Designing a minibinder for ribosomal protein bS20

The surface this binder covers is helical and highly charged, with arginines and lysines interspersed with glutamates and nonpolar side chains. It belongs to small ribosomal subunit protein bS20 from Thermodesulfobacteriota.

Target sequence: MPQHKSAEKELRQSERRRLRNRTFKSRVKTEIKKFLSLLENNDLDAAERQLRVAQSLLQKGVSKGIFHKNKAGNKISELFSKLNQAKIKTSVQTVAEA

The binder has 76 residues, forms two helices, and starts as: HSELEELKIKLKKKILAEIPAGIAKISKKIKKLIKLIMEAIKNGASDKLLNKISTAASDIKDDIDDLADDFKELAA

Predicted structure:
């Protein structure tokens, strides 16, 4: 029997994918929570860096087939909207007209 | 038993053994969600508190979806 596409190998690969996907989803949730915490503390520079980390992971998850493209896109857009609102609020309060 | 059938049984046993821990994890998260809701009732629902509630609820939903996937695998 060819071993490369055997039903046995597929079962083992499927179990590895199940575990990988759950670990990856947990990582993404952790990084999003860090971003939200940084926004609460008004640390906008760190929040933007953290948003880029979360965005990269969400996009990687789509490439790996872990997330649906639309669901990941909606989440990324939501996070950017929260950052942009925080930036607008700070800009109105602190920026002098140049 | 063929090697394939033995592997199927082994993987299903592994998944079945994980289910009690998965249920306990969900139960713990539900208890935390209830605490957040009770805080909102007692002290009012700020935007920060509502975001925590929404995040906690979404996290529970994801764990339930994972549990449901495990039951589908056991039934296959």
């Amino acid at each position: 029997m060819p071993q490369h596409k055997s039903a046995e190998k597929e079962l083992r690969q499927s179990e590895r994918r199940r575990l990988r996907n759950r670990t990856f989803k947990s990582r993404v949730k952790t990084e999003i929570k860090k971003f939200l915490s940084l926004l609460e503390n008004n640390d906008l520079d760190a929040a933007e860096r953290q948003l880029r980390v979360a965005q990269s992971l969400l996009q990687k998850g789509v490439s790996k087939g872990i997330f649906h493209k639309n669901k990941a896109g909606n989440k990324i857009s939501e996070l950017f909207s929260k950052l942009n609102q925080a930036k607008i609020k700070t800009s109105v309060q602190t920026v002098a007209e140049a | 038993h063929s090697e394939l059938e033995e592997l199927k049984i082994k993987l299903k046993k592994k998944i079945l053994a994980e289910i009690p821990a998965g249920i306990a994890k969900i139960s713990k998260k539900i208890k935390k969600l209830i605490k957040l809701i009770m805080e909102a009732i007692k002290n009012g629902a700020s935007d920060k508190l509502l975001n925590k509630i929404s995040t906690a609820a979404s996290d529970i939903k994801d764990d339930i979806d994972d549990l449901a996937d495990d039951f589908k695998e056991l039934a296959a």

Each round makes one or more swaps in the working design, the best version so far. All structures and outcomes here are a computer's view of the interface, not laboratory measurements.

Round 1. D62Q and D69Q neutralize acids on the binder's second helix. D62 rests against target K29 in a salt bridge, while D69 only grazes target R22. What happens to binding? Prediction: Binding is severely impaired. The variant cannot be placed reliably on the target. Glutamine can hydrogen bond but carries no charge, so weaker attraction to this basic surface is a likely cause, though neither swap is tested alone.

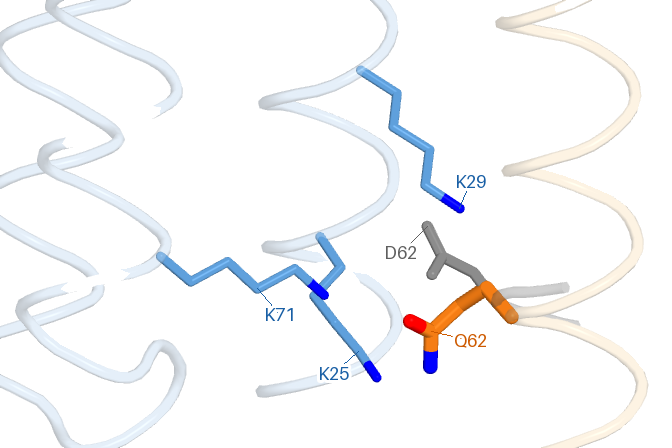
D62Q laid onto the earlier design's pose near target K25, K29 and K71, with the old side chain gray, the new one orange and target residues blue. Dashes in these pictures mark polar contacts in a single prediction; the text goes by what most predictions agree on, which may be fewer bonds.

Round 2. K14T and N43E alter the first helix. Binder K14 forms a salt bridge with target E15, and binder N43 has no consistent partner on the target. How does the interaction change? Prediction: It is diminished. No dependable bound arrangement emerges. Threonine cannot replace lysine's charge, which may explain the loss, but this pair does not rule out an effect of N43E.

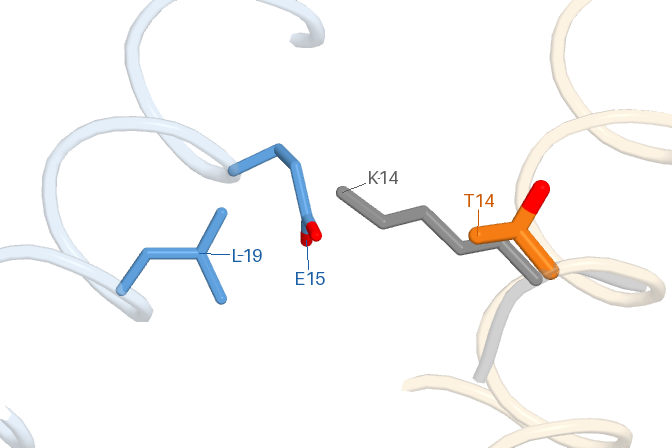
K14T laid onto the earlier design's pose, with target E15 and L19.

Round 3. D66P and D70W replace acids late in the second helix. D66 lies against target R22, with a backbone hydrogen bond to it and salt bridges to target R22 and K25. D70 pairs with target R18 and R22. Is binding better or worse? Prediction: Far worse. The binder's position becomes uncertain. Both swaps remove charges that complement the target, and proline may also distort the helix.

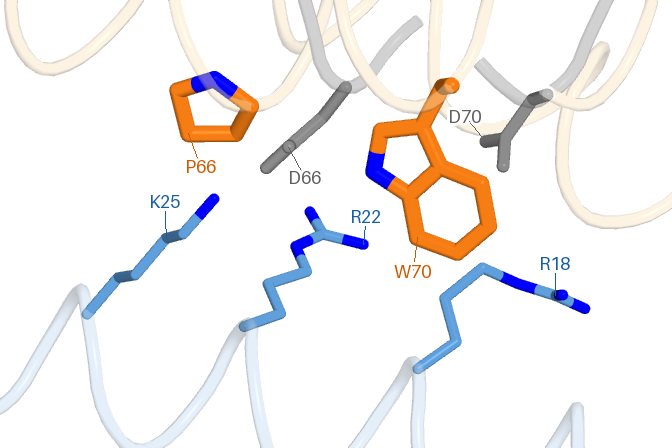
D66P and D70W, with target R18, R22 and K25.

Round 4. K48R changes a binder lysine that leans on target E40, and D66A trims the aspartate paired with target R22 and K25. Does this variant lose affinity? Prediction: Yes, a great deal. There is no trustworthy complex to inspect. Alanine suits helices and K48R preserves charge, so suspicion falls on the missing acid at 66, although the swaps are not separated.

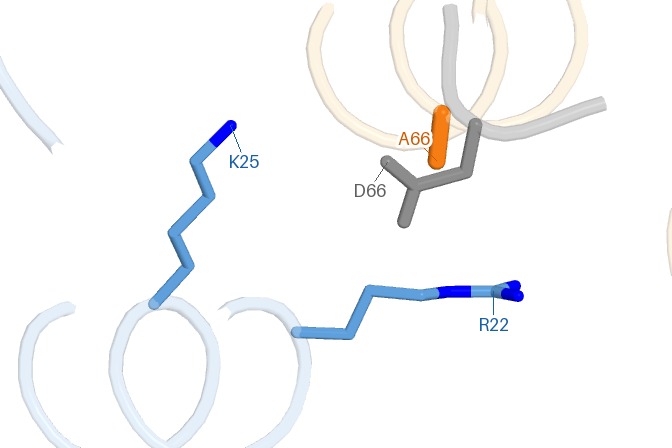
D66A, with target R22 and K25.

Round 5. L4V shortens a binder leucine touching target A7. E18F replaces a glutamate that pairs with target R18 but sits near the like charge of target E15. Will the binder engage more strongly? Prediction: No, about as strongly. V4 touches target H4 and A7, while F18 just brushes target R22. Elsewhere, binder S58 and D62 pick up target K75, and binder K14 loses its salt bridge. Gains and losses may cancel, and the swaps are not kept.

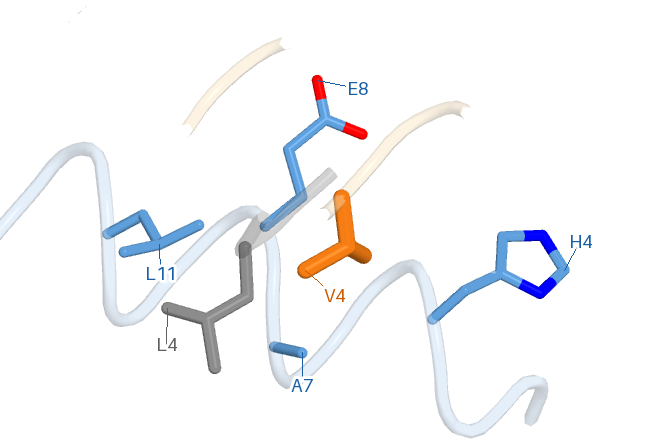
L4V, with the old binder laid onto the new pose beside target H4, A7, E8 and L11.

Round 6. K14T now comes alone, replacing the lysine paired with target E15. Is it favorable or unfavorable for binding? Prediction: Unfavorable. As in round 2, the variant finds no convincing placement, so N43E is not needed for the setback. A long, positive side chain at binder position 14 probably matters because it can reach and complement the target's glutamate.

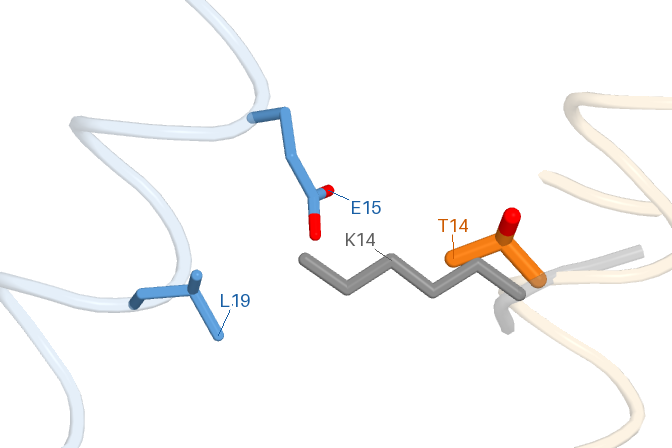
K14T superimposed on the earlier design's pose, near target E15 and L19.

Round 7. L11R puts a charge in place of a binder leucine that nestles against target L11 and E15. What is the effect on binding? Prediction: Binding is essentially unchanged. The arginine contacts target S14 and forms a salt bridge with target E15, but leaves the target's leucine. It seems an even trade of nonpolar contact for charge pairing, and the starting sequence remains the working design.

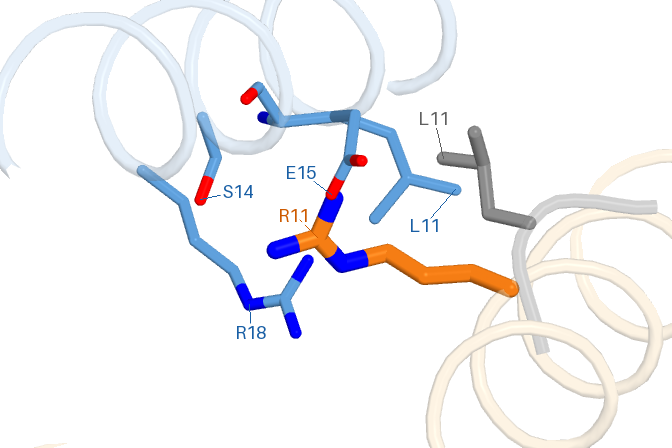
L11R, with target L11, S14, E15 and R18.

Round 8. A17P changes a first-helix alanine with no lasting target contact, and K48R changes the lysine beside target E40. How do they alter the interaction? Prediction: It is diminished. The complex is too uncertain for its contacts to be read. Proline lacks the backbone amide hydrogen that helices use, so it may disturb the first helix, but its effect is not isolated.

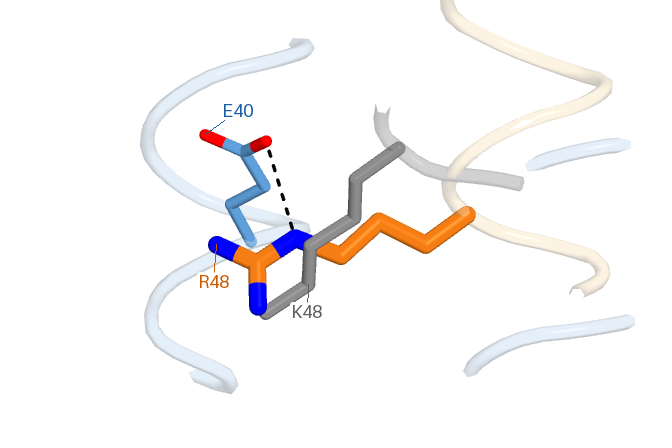
K48R, with target E40.

Round 9. N51F puts an aromatic ring on the second helix, where asparagine makes only glancing contact with target K82. Does it bind better or worse than the working design? Prediction: Better. F51 settles against target L36, L39 and E40, probably helping by covering the leucines' nonpolar surface. Other contacts shift too: binder S54 gains a hydrogen bond to target K82, and binder D59 loses its salt bridge with target K29. N51F joins the working design.

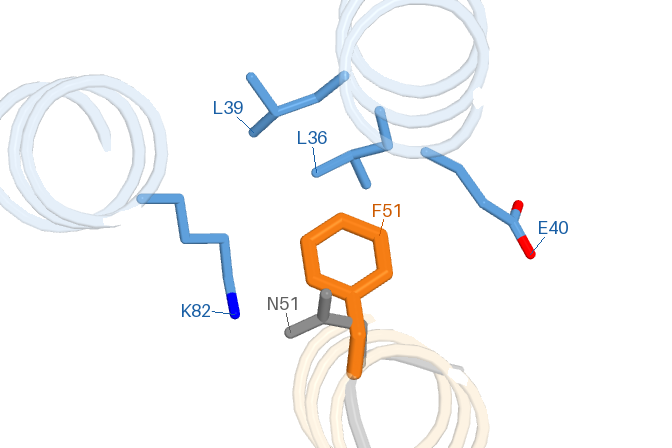
N51F, with the old binder laid onto the new pose beside target L36, L39, E40 and K82.

Round 10. L7V shrinks a binder leucine touching target E8 and L11, and K14R replaces the lysine paired with target E15. Is affinity lost? Prediction: No, it is preserved. V7 retains target L11 but gives up E8, while R14 keeps the salt bridge. Set beside K14T, this suggests that position 14 needs positive charge more than lysine itself. Neither swap is carried forward.

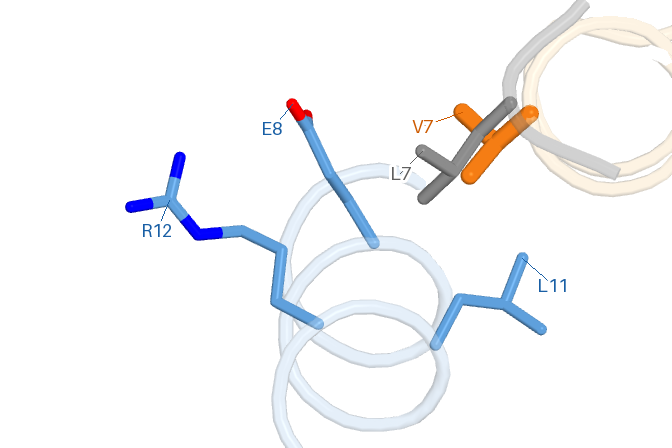
L7V, with target E8, L11 and R12.

Round 11. K48R and K52R exchange binder lysines around target E40, which K48 touches and K52 holds in a salt bridge. Will the binder engage more strongly? Prediction: Yes, more strongly. Both arginines form salt bridges with that glutamate, perhaps helped by their longer reach and broad charged ends. Both are kept. K48R also appears in the losses of rounds 4 and 8, a reminder that a swap is hard to judge in company.

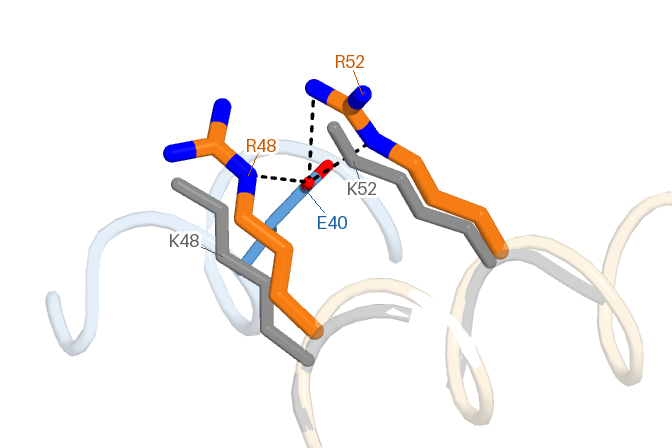
K48R and K52R, with target E40.

Round 12. L4M replaces the binder leucine against target A7, and R48K restores lysine where arginine pairs with target E40. Is the combination favorable for binding? Prediction: Unfavorable. M4 has no stable hold on the target, and K48 still touches the glutamate but without a salt bridge. Either loss could be responsible, so the working design keeps L4 and R48.

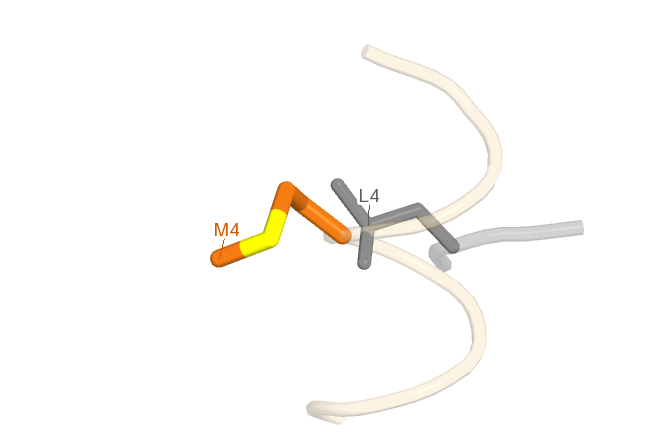
L4M, with the old binder laid onto the new pose and no target residue near enough to draw.

Round 13. E18Q neutralizes a binder glutamate now paired with target R18 and R22, while E73D shortens one resting on target R18. How does binding fare? Prediction: Binding is improved. Q18 hydrogen bonds to target R18, and D73 stays against it. Binder D70 gains a salt bridge with target R22, and binder D47 reaches target K89. The target's arginines may be better shared among partners, though neither swap can claim the credit alone. Both are adopted.

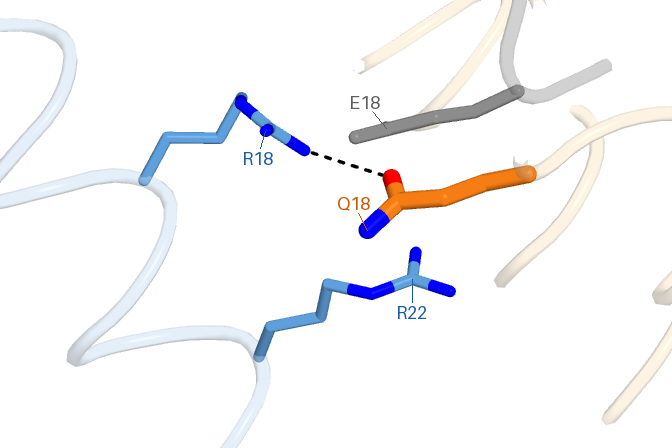
E18Q, with target R18 and R22.

Round 14. P20K removes a proline from the first helix, and A57P adds one to the second. Neither original residue touches the target consistently. What becomes of the interaction? Prediction: It is enhanced. The new residues also make no regular contact. Binder K14 now touches target L19 but nears the like charge of target R18, while binder K29 is no longer close to target K33. These contacts do not clearly explain the gain, which might reflect altered helix shape. Both swaps stay.

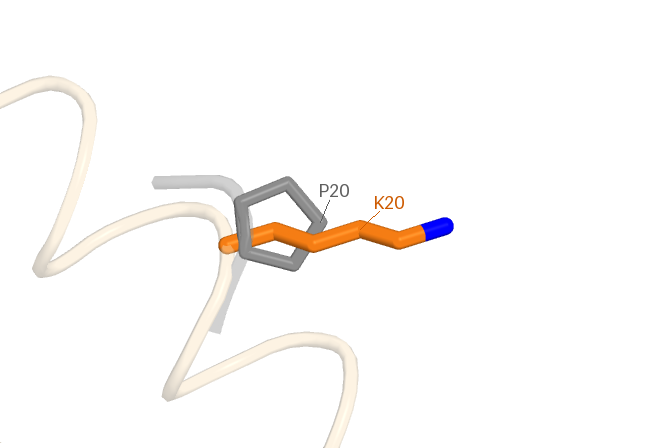
P20K, with no target residue near enough to draw.

Round 15. K8W replaces a binder lysine that skims target L11, and D73E lengthens the acid lying against target R18. Is binding better or worse? Prediction: Neither; it looks about equal. W8 rests on target L11, E73 retains target R18, and binder L4 picks up target H4. Extra contact evidently need not help, and position 73 seems to accept either acid. The working design stands.

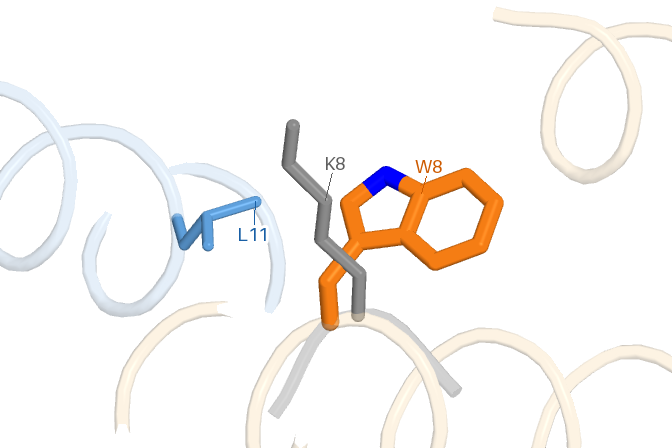
K8W, with target L11.

Round 16. H1P changes the binder's first residue, which lightly touches target H4, and T55V changes a threonine against target L36. Does the variant lose affinity? Prediction: No, affinity holds about steady. P1 makes no persistent contact, while V55 touches target L36 and K82. Valine resembles threonine in shape, suggesting that the hydroxyl is dispensable here. Neither swap is retained.

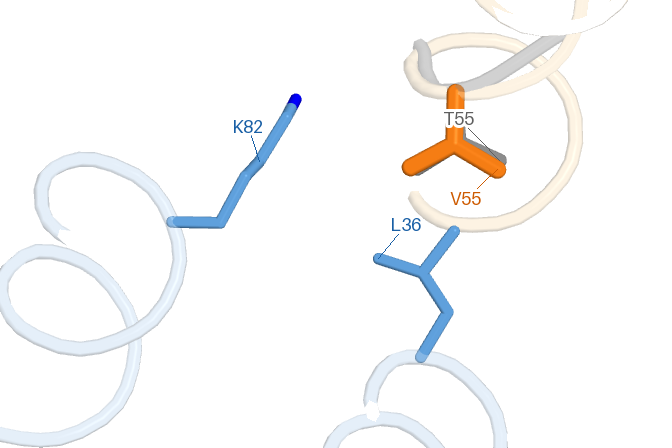
T55V, with target L36 and K82.

Round 17. F51D replaces the binder's ring against target L36, L39 and E40, and R52W replaces an arginine paired with target E40. Will the binder engage more strongly? Prediction: No, less strongly. Neither new residue maintains target contact, and binder T55 leaves target L36 for a hydrogen bond with target K82. Aspartate probably suits neither the leucines nor the glutamate, and tryptophan cannot supply arginine's charge. Both swaps are discarded.

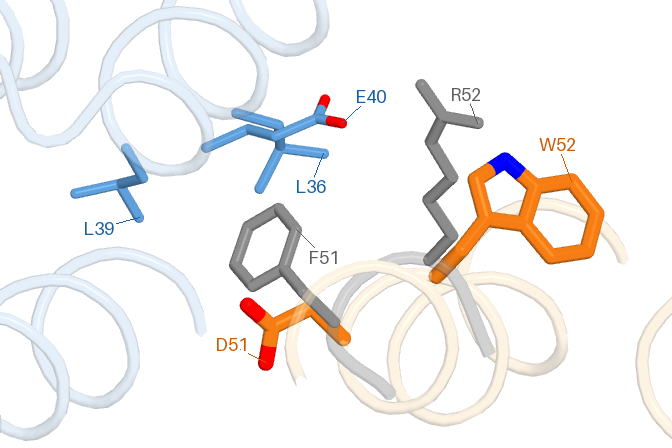
F51D and R52W, with target L36, L39 and E40.

The best design is the one from round 14, carrying E18Q, P20K, K48R, N51F, K52R, A57P and E73D. It is predicted to bind far better than the start, and its interface is modelled with confidence.

Final sequence: HSELEELKIKLKKKILAQIKAGIAKISKKIKKLIKLIMEAIKNGASDRLLFRISTAPSDIKDDIDDLADDFKDLAA

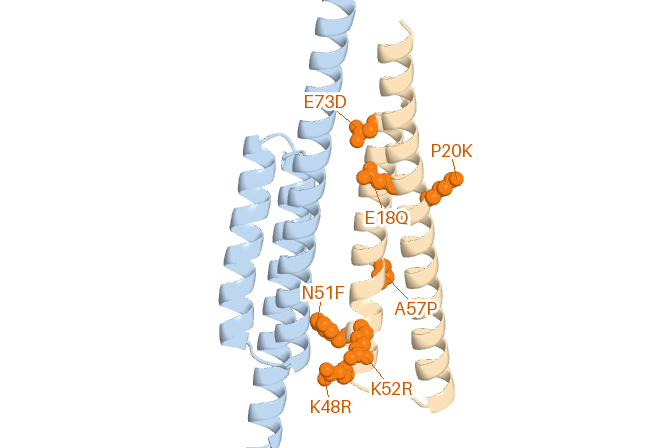
The whole final complex, with the target pale blue, the binder pale orange and side chains that differ from the start as orange spheres.

What does this target want? On the binder's second helix, the predictions favor a large nonpolar side chain at 51, here phenylalanine, over target L36 and L39. This is the only gain traced to a single swap. Arginines at binder positions 48 and 52 complement target E40 beside it. Farther along, acids are favored: binder D62, D63, D66, D69 and D70 face the basic surface formed by target R22, K25, K29 and K75.

On the first helix, the favored design lays leucines 4, 7 and 11 along the target from A7 to E15, with some room for substitution. Binder position 14 does best with lysine or arginine facing target E15, and glutamine at 18 offers a hydrogen bond to target R18.

The predictions argue against removing the positive charge at 14, stripping acids from the second helix, or giving up the ring at 51 together with the arginine at 52. Helical prolines need judging site by site: they accompany predicted losses at binder positions 17 and 66, but a predicted gain at 57.